# Designing a minibinder against cytochrome c

The target is cytochrome c from Pseudomonadota.

Target sequence: MDIAEGKALYAENCASCHGAELEGQPDWRSPGPDGRLPAPPHDETGHTWHHPDSVLFDYTKLGGEALMAQRGMEFGSGMPGFGDSLTDQQIRNILGYIRSTWPEDVKQAQAERTKADNGAN

Starting binder sequence: QSKYKYLEIEVSKDGTTFEVIGVIGFSEDEIKEIIEKIKEAFKDADPNKPAIVVLELSEGLKVTATQSSKPKPDGKRPIDVWNRNFVRI

Predicted starting complex, target first:
Amino acid sequence: MDIAEGKALYAENCASCHGAELEGQPDWRSPGPDGRLPAPPHDETGHTWHHPDSVLFDYTKLGGEALMAQRGMEFGSGMPGFGDSLTDQQIRNILGYIRSTWPEDVKQAQAERTKADNGAN
Amino acid sequence: QSKYKYLEIEVSKDGTTFEVIGVIGFSEDEIKEIIEKIKEAFKDADPNKPAIVVLELSEGLKVTATQSSKPKPDGKRPIDVWNRNFVRI
């Protein structure tokens, strides 16, 4: 895990939508005039920590619309997939950076989601 | 086939009032049921800790409801609800 590289890649690929301070777009909880949902925060006030590592990775690699289609849902997500421009390790480094910014109780809650996902047998 | 469903609720500072701030896809009956289940699921929740619960509605739809670990500046606390397999980051 290379957090410094993850931070640089976040600034280059993610910050224009999710904010340089991970704060997301203004009024991100509400649909915009076109009915689309703006980019949420990646900090503890957003939805990112709600999901296990596998979901965060797949969403980033495939993009929101493609992942939701795999789950049988129609969602006109504005988040593109990064799998064609970033390696798997670069995506993991970005997610590692995002997680590194979270308070410890949020990190633990998300880690428990990841653990439950791995052990769901 | 399915469209995503999303509901934002604000809980008052004293925890007694639940206000719908935004809704996509949920019916009025689903919203009423969600609010009733959320009141029970979070009645003893620590407002200073994040919480995630999965609720099953009477018609079998599963939803995820989350409570933020950080209240808004006015002391109100958002609860976000979506159909369980929906992801938005």
């Amino acid at each position: 895990m290379d957090i410094a590289e993850g931070k640089a890649l976040y600034a280059e690929n993610c910050a224009s939508c999710h904010g340089a301070e991970l704060e997301g777009q203004p009024d991100w909880r509400s649909p915009g005039p076109d009915g689309r949902l703006p980019a949420p925060p990646h900090d503890e006030t957003g939805h990112t920590w709600h999901h296990p590592d596998s979901v965060l990775f797949d969403y980033t690699k495939l993009g929101g619309e493609a992942l939701m289609a795999q789950r049988g849902m129609e969602f006109g997500s504005g988040m593109p997939g990064f799998g064609d421009s970033l390696t798997d390790q670069q995506i993991r480094n970005i997610l590692g950076y995002i997680r590194s910014t979270w308070p410890e109780d949020v990190k633990q809650a998300q880690a428990e989601r990841t653990k439950a996902d791995n052990g769901a047998n | 086939q399915s469209k995503y469903k999303y509901l934002e609720i604000e809980v008052s500072k004293d925890g007694t009032t639940f206000e719908v701030i935004g809704v996509i896809g949920f019916s009025e009956d689903e919203i009423k049921e969600i609010i009733e289940k959320i009141k029970e699921a979070f009645k003893d929740a620590d407002p200073n800790k994040p919480a995630i619960v999965v609720l099953e509605l009477s018609e079998g739809l599963k939803v995820t409801a989350t409570q933020s670990s950080k209240p808004k500046p006015d002391g109100k606390r958002p609860i976000d609800v979506w159909n369980r397999n929906f992801v938005r980051i």

Every structure and binding effect described here comes from computation, not measurement.

## 1. Trp82 to Tyr

What happens when the binder's Trp82, a strand residue resting against the target's His50, changes to Tyr?

The modelled interaction gets much stronger, and this candidate replaces the starting design as the incumbent, the best so far. Tyr82 hydrogen-bonds to the target's His50 and lies against its His47. A smaller ring with a hydroxyl probably suits these histidines, whose side chains are both aromatic and polar.

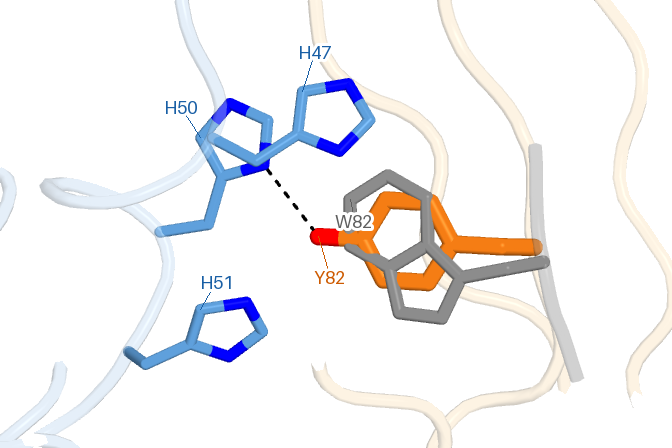
Trp82 to Tyr near the target's His47, His50 and His51, with the old side chain gray, the new one orange and target residues blue. Here and below, any dashes link polar atoms that lie close in one sampled model; some don't hold up in repeat predictions, and the text doesn't count them.

## 2. Ser2 to Leu, Pro50 to Ala

How does the binder fare with Ser2 to Leu and Pro50 to Ala? Ser2 makes backbone hydrogen bonds with the target's Gly72 and Glu74, while Pro50 sits against its Trp49, Asp105 and Val106.

The candidate is predicted to bind worse and is set aside. Leu2 keeps the backbone bonds. Ala50 gains a backbone bond to Asp105 but leaves Val106, and the binder's Ile52 loses the target's Arg113. Thinner packing is a plausible cause, though the changes are not separated.

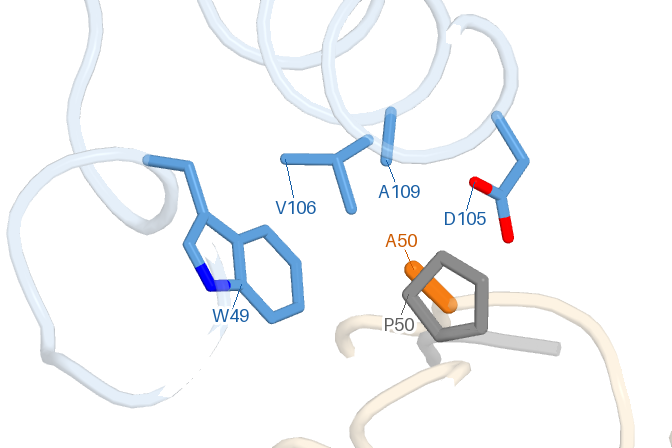
Pro50 to Ala beside the target's Trp49, Asp105, Val106 and Ala109.

## 3. Ser2 to Glu, Arg84 to Glu

What about Ser2 to Glu together with Arg84 to Glu? Ser2 bonds to the target's backbone at Gly72 and Glu74, and Arg84 only grazes the target's Arg71.

The calculation favors this pair, and both changes join the incumbent. Their own contacts stay the same, but the binder's Asn85 gains a hydrogen bond to the backbone of Arg71. Removing a positive charge near that arginine may help, although neither change can be credited alone.

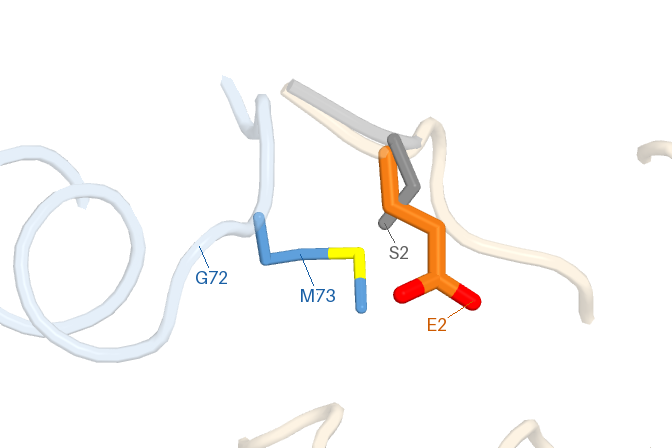
Ser2 to Glu beside the target's Gly72 and Met73.

## 4. Glu2 to Trp, Pro78 to Glu

What follows from Glu2 to Trp and Pro78 to Glu? Glu2 holds the backbone bonds to the target's Gly72 and Glu74, and Pro78 hardly reaches its Arg29.

The modelled interaction gets much weaker, so the incumbent stays. Glu78 forms a salt bridge with Arg29, and Trp2 leans on Gly72 and Met73. However, the Gly72 backbone bond disappears, as does the hold of the binder's Gln1 on this target loop. The bulky ring may displace the start of the binder chain.

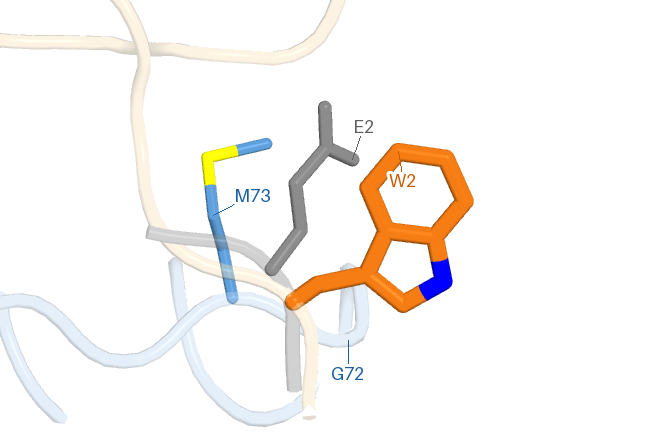
Glu2 to Trp beside the target's Gly72 and Met73.

## 5. Phe86 to Tyr, Val87 to Gln

How does the binder's tail respond to Phe86 to Tyr and Val87 to Gln? Phe86 touches the target's Met73 and Phe75. Val87 nestles among its His51, Val55, Tyr59 and Met68, with a backbone bond to Tyr59.

This candidate is strongly disfavored by the calculation and is dropped. Tyr86 adds contact with Met68, and Gln87 hydrogen-bonds to His51 but no longer packs against Tyr59. Both changes bring polar groups into largely hydrophobic surroundings, where shedding water probably costs more than the new bond repays.

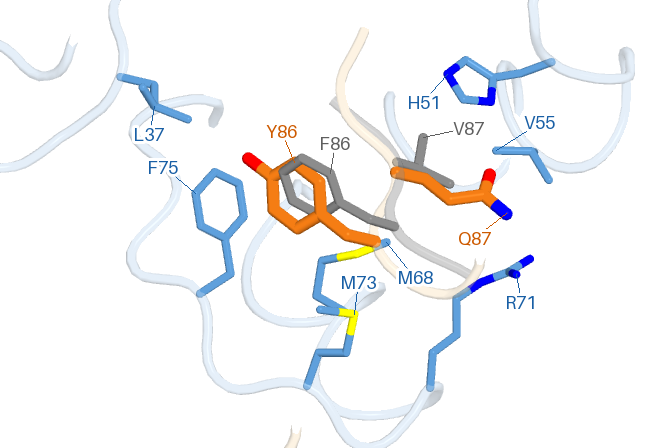
Phe86 to Tyr and Val87 to Gln among the target's Leu37, His51, Val55, Met68, Arg71, Met73 and Phe75.

## 6. Arg88 to Gln

What does Arg88 to Gln do? The binder's arginine hydrogen-bonds to the target's backbone at Trp28 and Pro38, and lies along its Trp28, Leu37, Pro40 and Phe75.

Predicted binding is worse, and Arg88 stays. Gln88 keeps Leu37 and Pro40 and bonds to the target's His47, but gives up the backbone bonds and both aromatic neighbors. Arginine's reach and its several hydrogen-bond donors seem to matter here.

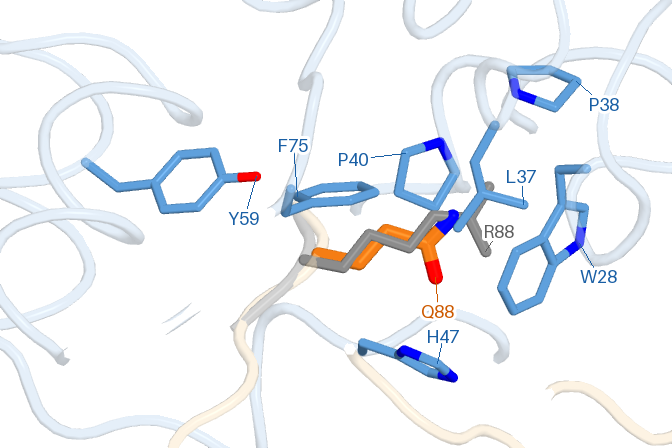
Arg88 to Gln among the target's Trp28, Leu37, Pro38, Pro40, His47, Tyr59 and Phe75.

## 7. Asp80 to Arg, Phe86 to Ile

What comes of Asp80 to Arg with Phe86 to Ile? Asp80 forms a salt bridge with the target's Arg29 and a hydrogen bond with its His47, while Phe86 meets its Met73 and Phe75.

The candidate is predicted to bind far worse, leaving the incumbent in place. Ile86 keeps the same partners, but Arg80 loses both polar links and puts a positive charge beside Arg29. Repulsion is the likely problem, though Ile86 may contribute.

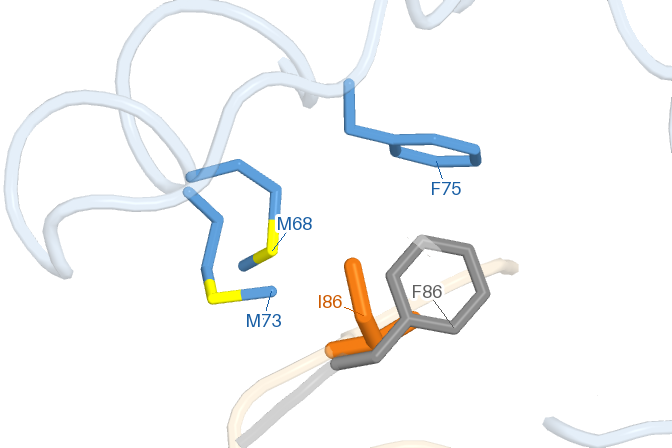
Phe86 to Ile beside the target's Met68, Met73 and Phe75.

## 8. Lys3 to Phe

The binder's Lys3 forms a salt bridge with the target's Glu74. How does Lys3 to Phe compare?

The modelled interaction weakens, so Lys3 is kept. Phe3 still touches Glu74 but cannot pair with its charge, and the binder's Gln1 loses a hydrogen bond to that residue's backbone. A nonpolar ring is probably a poor partner for a carboxylate.

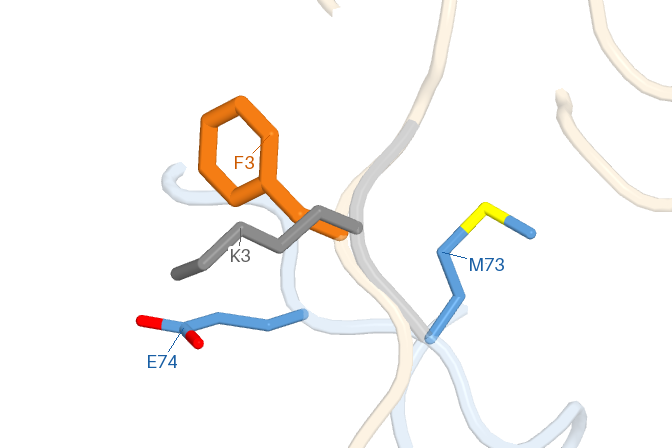
Lys3 to Phe beside the target's Met73 and Glu74.

## 9. Tyr6 to Leu, Pro78 to Leu

Where do Tyr6 to Leu and Pro78 to Leu lead? Tyr6 rests on the target's Arg29 and hydrogen-bonds to it, whereas Pro78 just brushes it.

The pair is predicted to bind better and becomes the incumbent. Leu6 leaves Arg29 and only skims the target's Leu37, while Leu78 remains marginal. Elsewhere, the binder's Asn85 gains contact with the target's Met73. These contacts do not readily explain the gain.

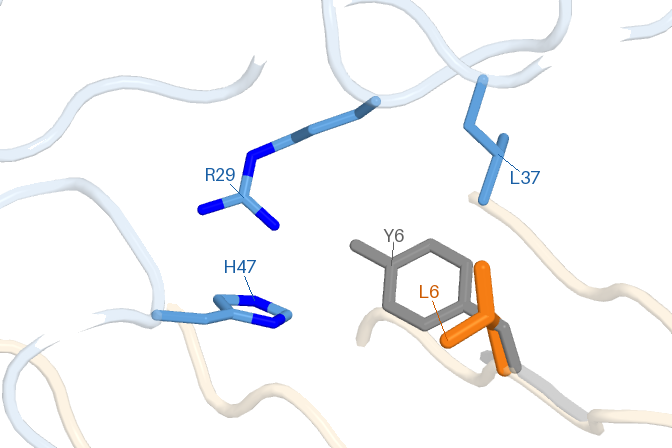
Tyr6 to Leu near the target's Arg29, Leu37 and His47.

## 10. Pro50 to Arg

The binder's Pro50 fits against the target's Trp49, Asp105 and Val106. What is the effect of Pro50 to Arg?

The calculation strongly disfavors it, and proline stays. Arg50 retains Trp49 and Val106, reaches the target's Glu44 and forms a salt bridge with Asp105. Yet the binder's Ile52, Tyr82 and Asn83 lose contact with the target's Arg113, His51 and Met73, respectively. Proline's compact, rigid ring may seat the binder in a way that a flexible chain cannot.

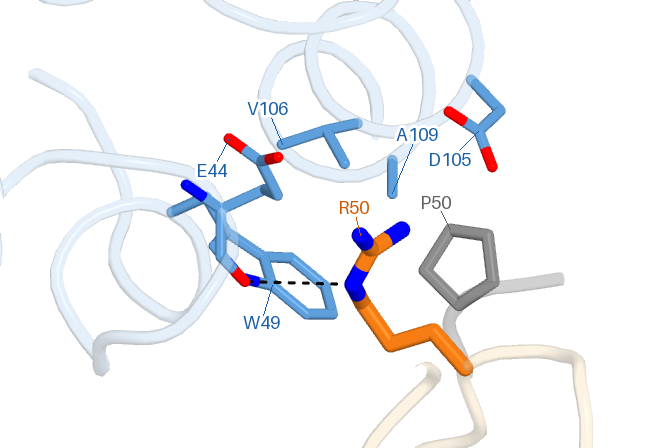
Pro50 to Arg among the target's Glu44, Trp49, Asp105, Val106 and Ala109.

## 11. Gln1 to His, Asp80 to Asn

What if Gln1 goes to His and Asp80 to Asn? Gln1 touches the target's Gly72, and Asp80 engages its Arg29 and His47.

Binding is predicted to be worse, and neither change is kept. His1 spreads over the target's Ala69, Gly72, Met73 and Glu74. Asn80 has only a hydrogen bond to Arg29, and both it and the binder's Tyr82 lose His47. As with Arg80, the missing negative charge is a reasonable suspect, though again a second change is present.

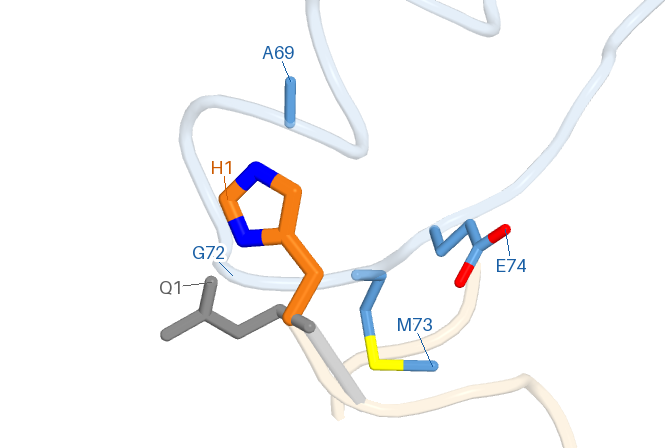
Gln1 to His beside the target's Ala69, Gly72, Met73 and Glu74.

## 12. Glu2 to Ser, Tyr82 to Trp

How do Glu2 to Ser and Tyr82 to Trp, both starting residues, perform now? Besides its backbone bonds, Glu2 touches the target's Met73. Tyr82 sits among the target's His47, His50 and His51 and hydrogen-bonds to His50.

The modelled interaction becomes much weaker, and the incumbent holds. Trp82 loses His47 and the hydrogen bond, while the binder's Ser2, Asn83 and Asn85 all lack contact with Met73. This agrees with the first candidate's preference for tyrosine, though Ser2 may share responsibility.

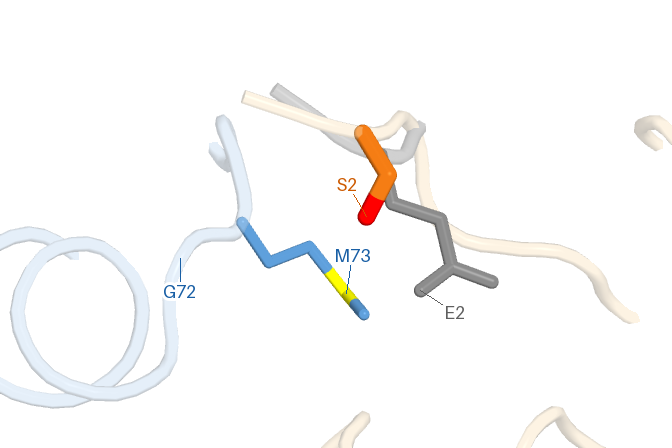
Glu2 to Ser beside the target's Gly72 and Met73.

## 13. Glu2 to Tyr

What does Glu2 to Tyr do on its own? Glu2 bonds to the target's backbone at Gly72 and Glu74 and lies against its Met73.

The change is disfavored by the calculation and discarded. Tyr2 rests on Gly72 but loses the backbone bond to it, along with the Met73 contact. Trp2 lost the same bond, suggesting that large rings disturb this backbone pairing.

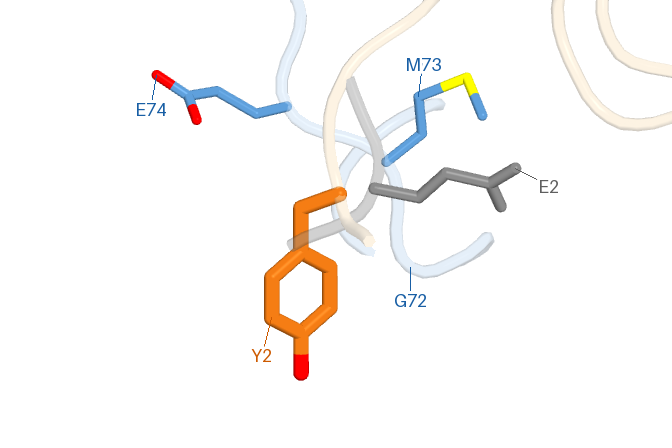
Glu2 to Tyr beside the target's Gly72, Met73 and Glu74.

## 14. Pro50 to Ile, Ile52 to Val

How does Pro50 to Ile combine with Ile52 to Val? Pro50 contacts the target's Trp49, Asp105 and Val106, and Ile52 its Trp49, His50 and Arg113.

Predicted binding is far worse, so both original residues remain. Ile50 loses Asp105, and the shorter Val52 keeps only Trp49. This patch appears to need a particular shape as well as hydrophobicity, though the cost cannot be divided between the changes.

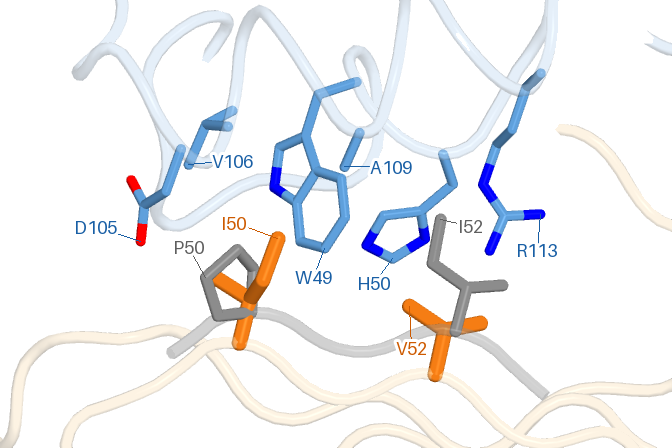
Pro50 to Ile and Ile52 to Val near the target's Trp49, His50, Asp105, Val106, Ala109 and Arg113.

## 15. Glu2 to Gln, Tyr4 to His

What results from Glu2 to Gln and Tyr4 to His? Glu2 runs along the target's loop from Gly72 to Glu74, and Tyr4 covers its Leu37 and Phe75.

The modelled interaction gets weaker, and the incumbent is unchanged. Gln2 preserves the glutamate's contacts, but His4 loses Leu37. A smaller, more polar ring probably covers this hydrophobic pair less well, although the lost charge at binder position 2 could also matter.

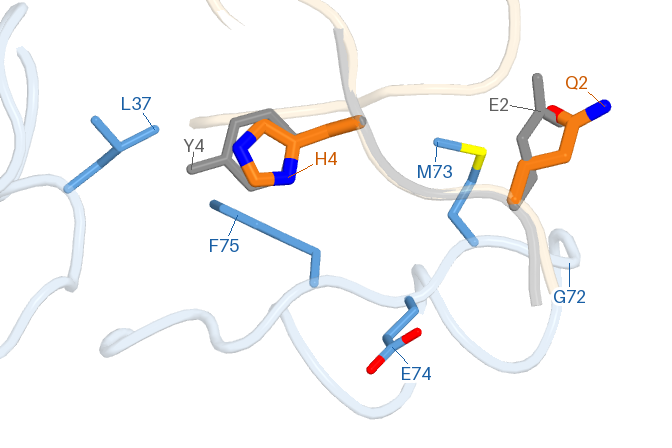
Glu2 to Gln and Tyr4 to His near the target's Leu37, Gly72, Met73, Glu74 and Phe75.

## 16. Ser69 to Leu, Asn85 to Asp

What happens with Ser69 to Leu and Asn85 to Asp? Ser69 scarcely meets the target's Glu44 and Val106. Asn85 makes a backbone hydrogen bond to the target's Arg71 and touches its Met73.

This candidate is predicted to bind worse and is not adopted. Leu69 settles against Val106, and Asp85 keeps the backbone bond but forms no salt bridge with Arg71. Binder positions 85 and 2 both lose Met73, and Arg88 loses the target's Phe75. Looser packing on that target loop may outweigh the added contact.

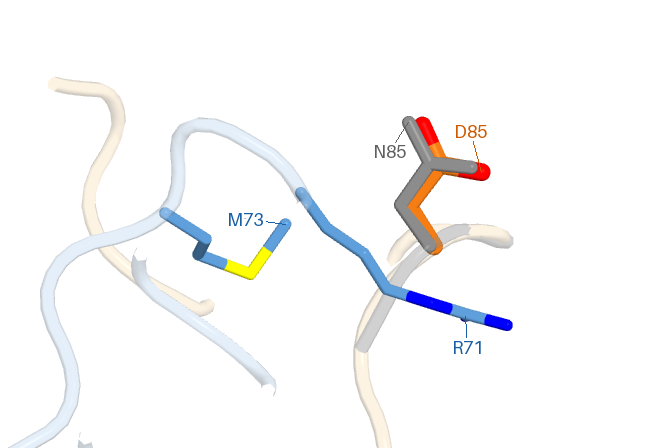
Asn85 to Asp beside the target's Arg71 and Met73.

## 17. Leu78 to Pro

The binder's Leu78 makes only glancing contact with the target's Arg29. What does Leu78 to Pro do?

The modelled interaction is essentially unchanged, and the incumbent keeps Leu78. Pro78 is just as peripheral. This suggests that the ninth candidate's gain came mainly from Tyr6 to Leu.

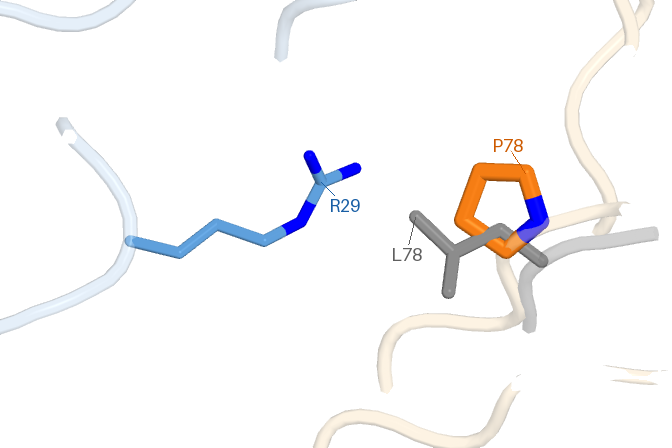
Leu78 to Pro near the target's Arg29.

## What the predictions favor

The best design overall is the ninth candidate, which carries Ser2 to Glu, Tyr6 to Leu, Pro78 to Leu, Trp82 to Tyr and Arg84 to Glu. It is predicted to bind far better than the starting design, with a confidently modelled interface.

Final binder sequence: QEKYKLLEIEVSKDGTTFEVIGVIGFSEDEIKEIIEKIKEAFKDADPNKPAIVVLELSEGLKVTATQSSKPKPDGKRLIDVYNENFVRI

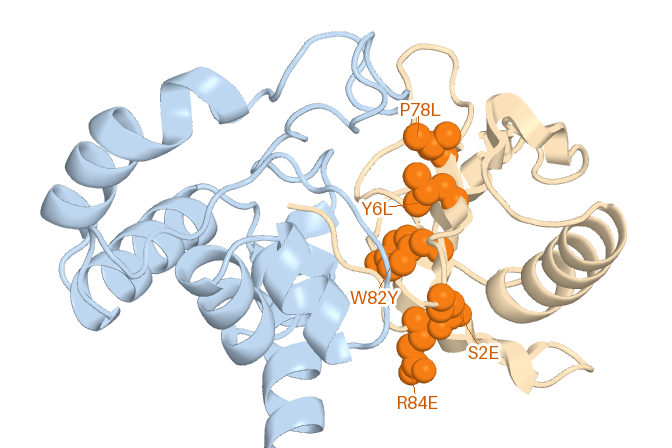
The final complex, with the target pale blue, the binder pale orange and the side chains that differ from the start as orange spheres.

The predictions favor a binder whose last strand and tail carry much of the interface. Tyr82 offers a ring and a hydroxyl to the target's His47, His50 and His51. Asp80 supplies a negative charge for the target's Arg29, as does the binder's untested Glu8, and Arg88 reaches the target's backbone at Trp28 and Pro38. Nonpolar Phe86 and Val87 meet the target's Met73, Phe75, Val55 and Tyr59, while Ile89, also untested, lies against its Leu56 and Tyr59.

Elsewhere, the calculation prefers rigid Pro50 and hydrophobic Ile52 against the target's Trp49. Near the start of the binder, it favors Glu2 paired with the target's backbone, Lys3 near its Glu74, and Tyr4 over its Leu37 and Phe75. Leucine appears preferable to tyrosine at binder position 6, for unclear reasons, while position 78 accepts leucine or proline.

The predictions argue against large rings at binder position 2, a nonpolar ring at 3, replacing Pro50 or shortening Arg88. Less certainly, because these changes came in pairs, they discourage removing the negative charge at 80 or adding polar groups at 86 and 87. A new salt bridge or hydrogen bond is not enough to make a candidate favored when the existing fit is lost.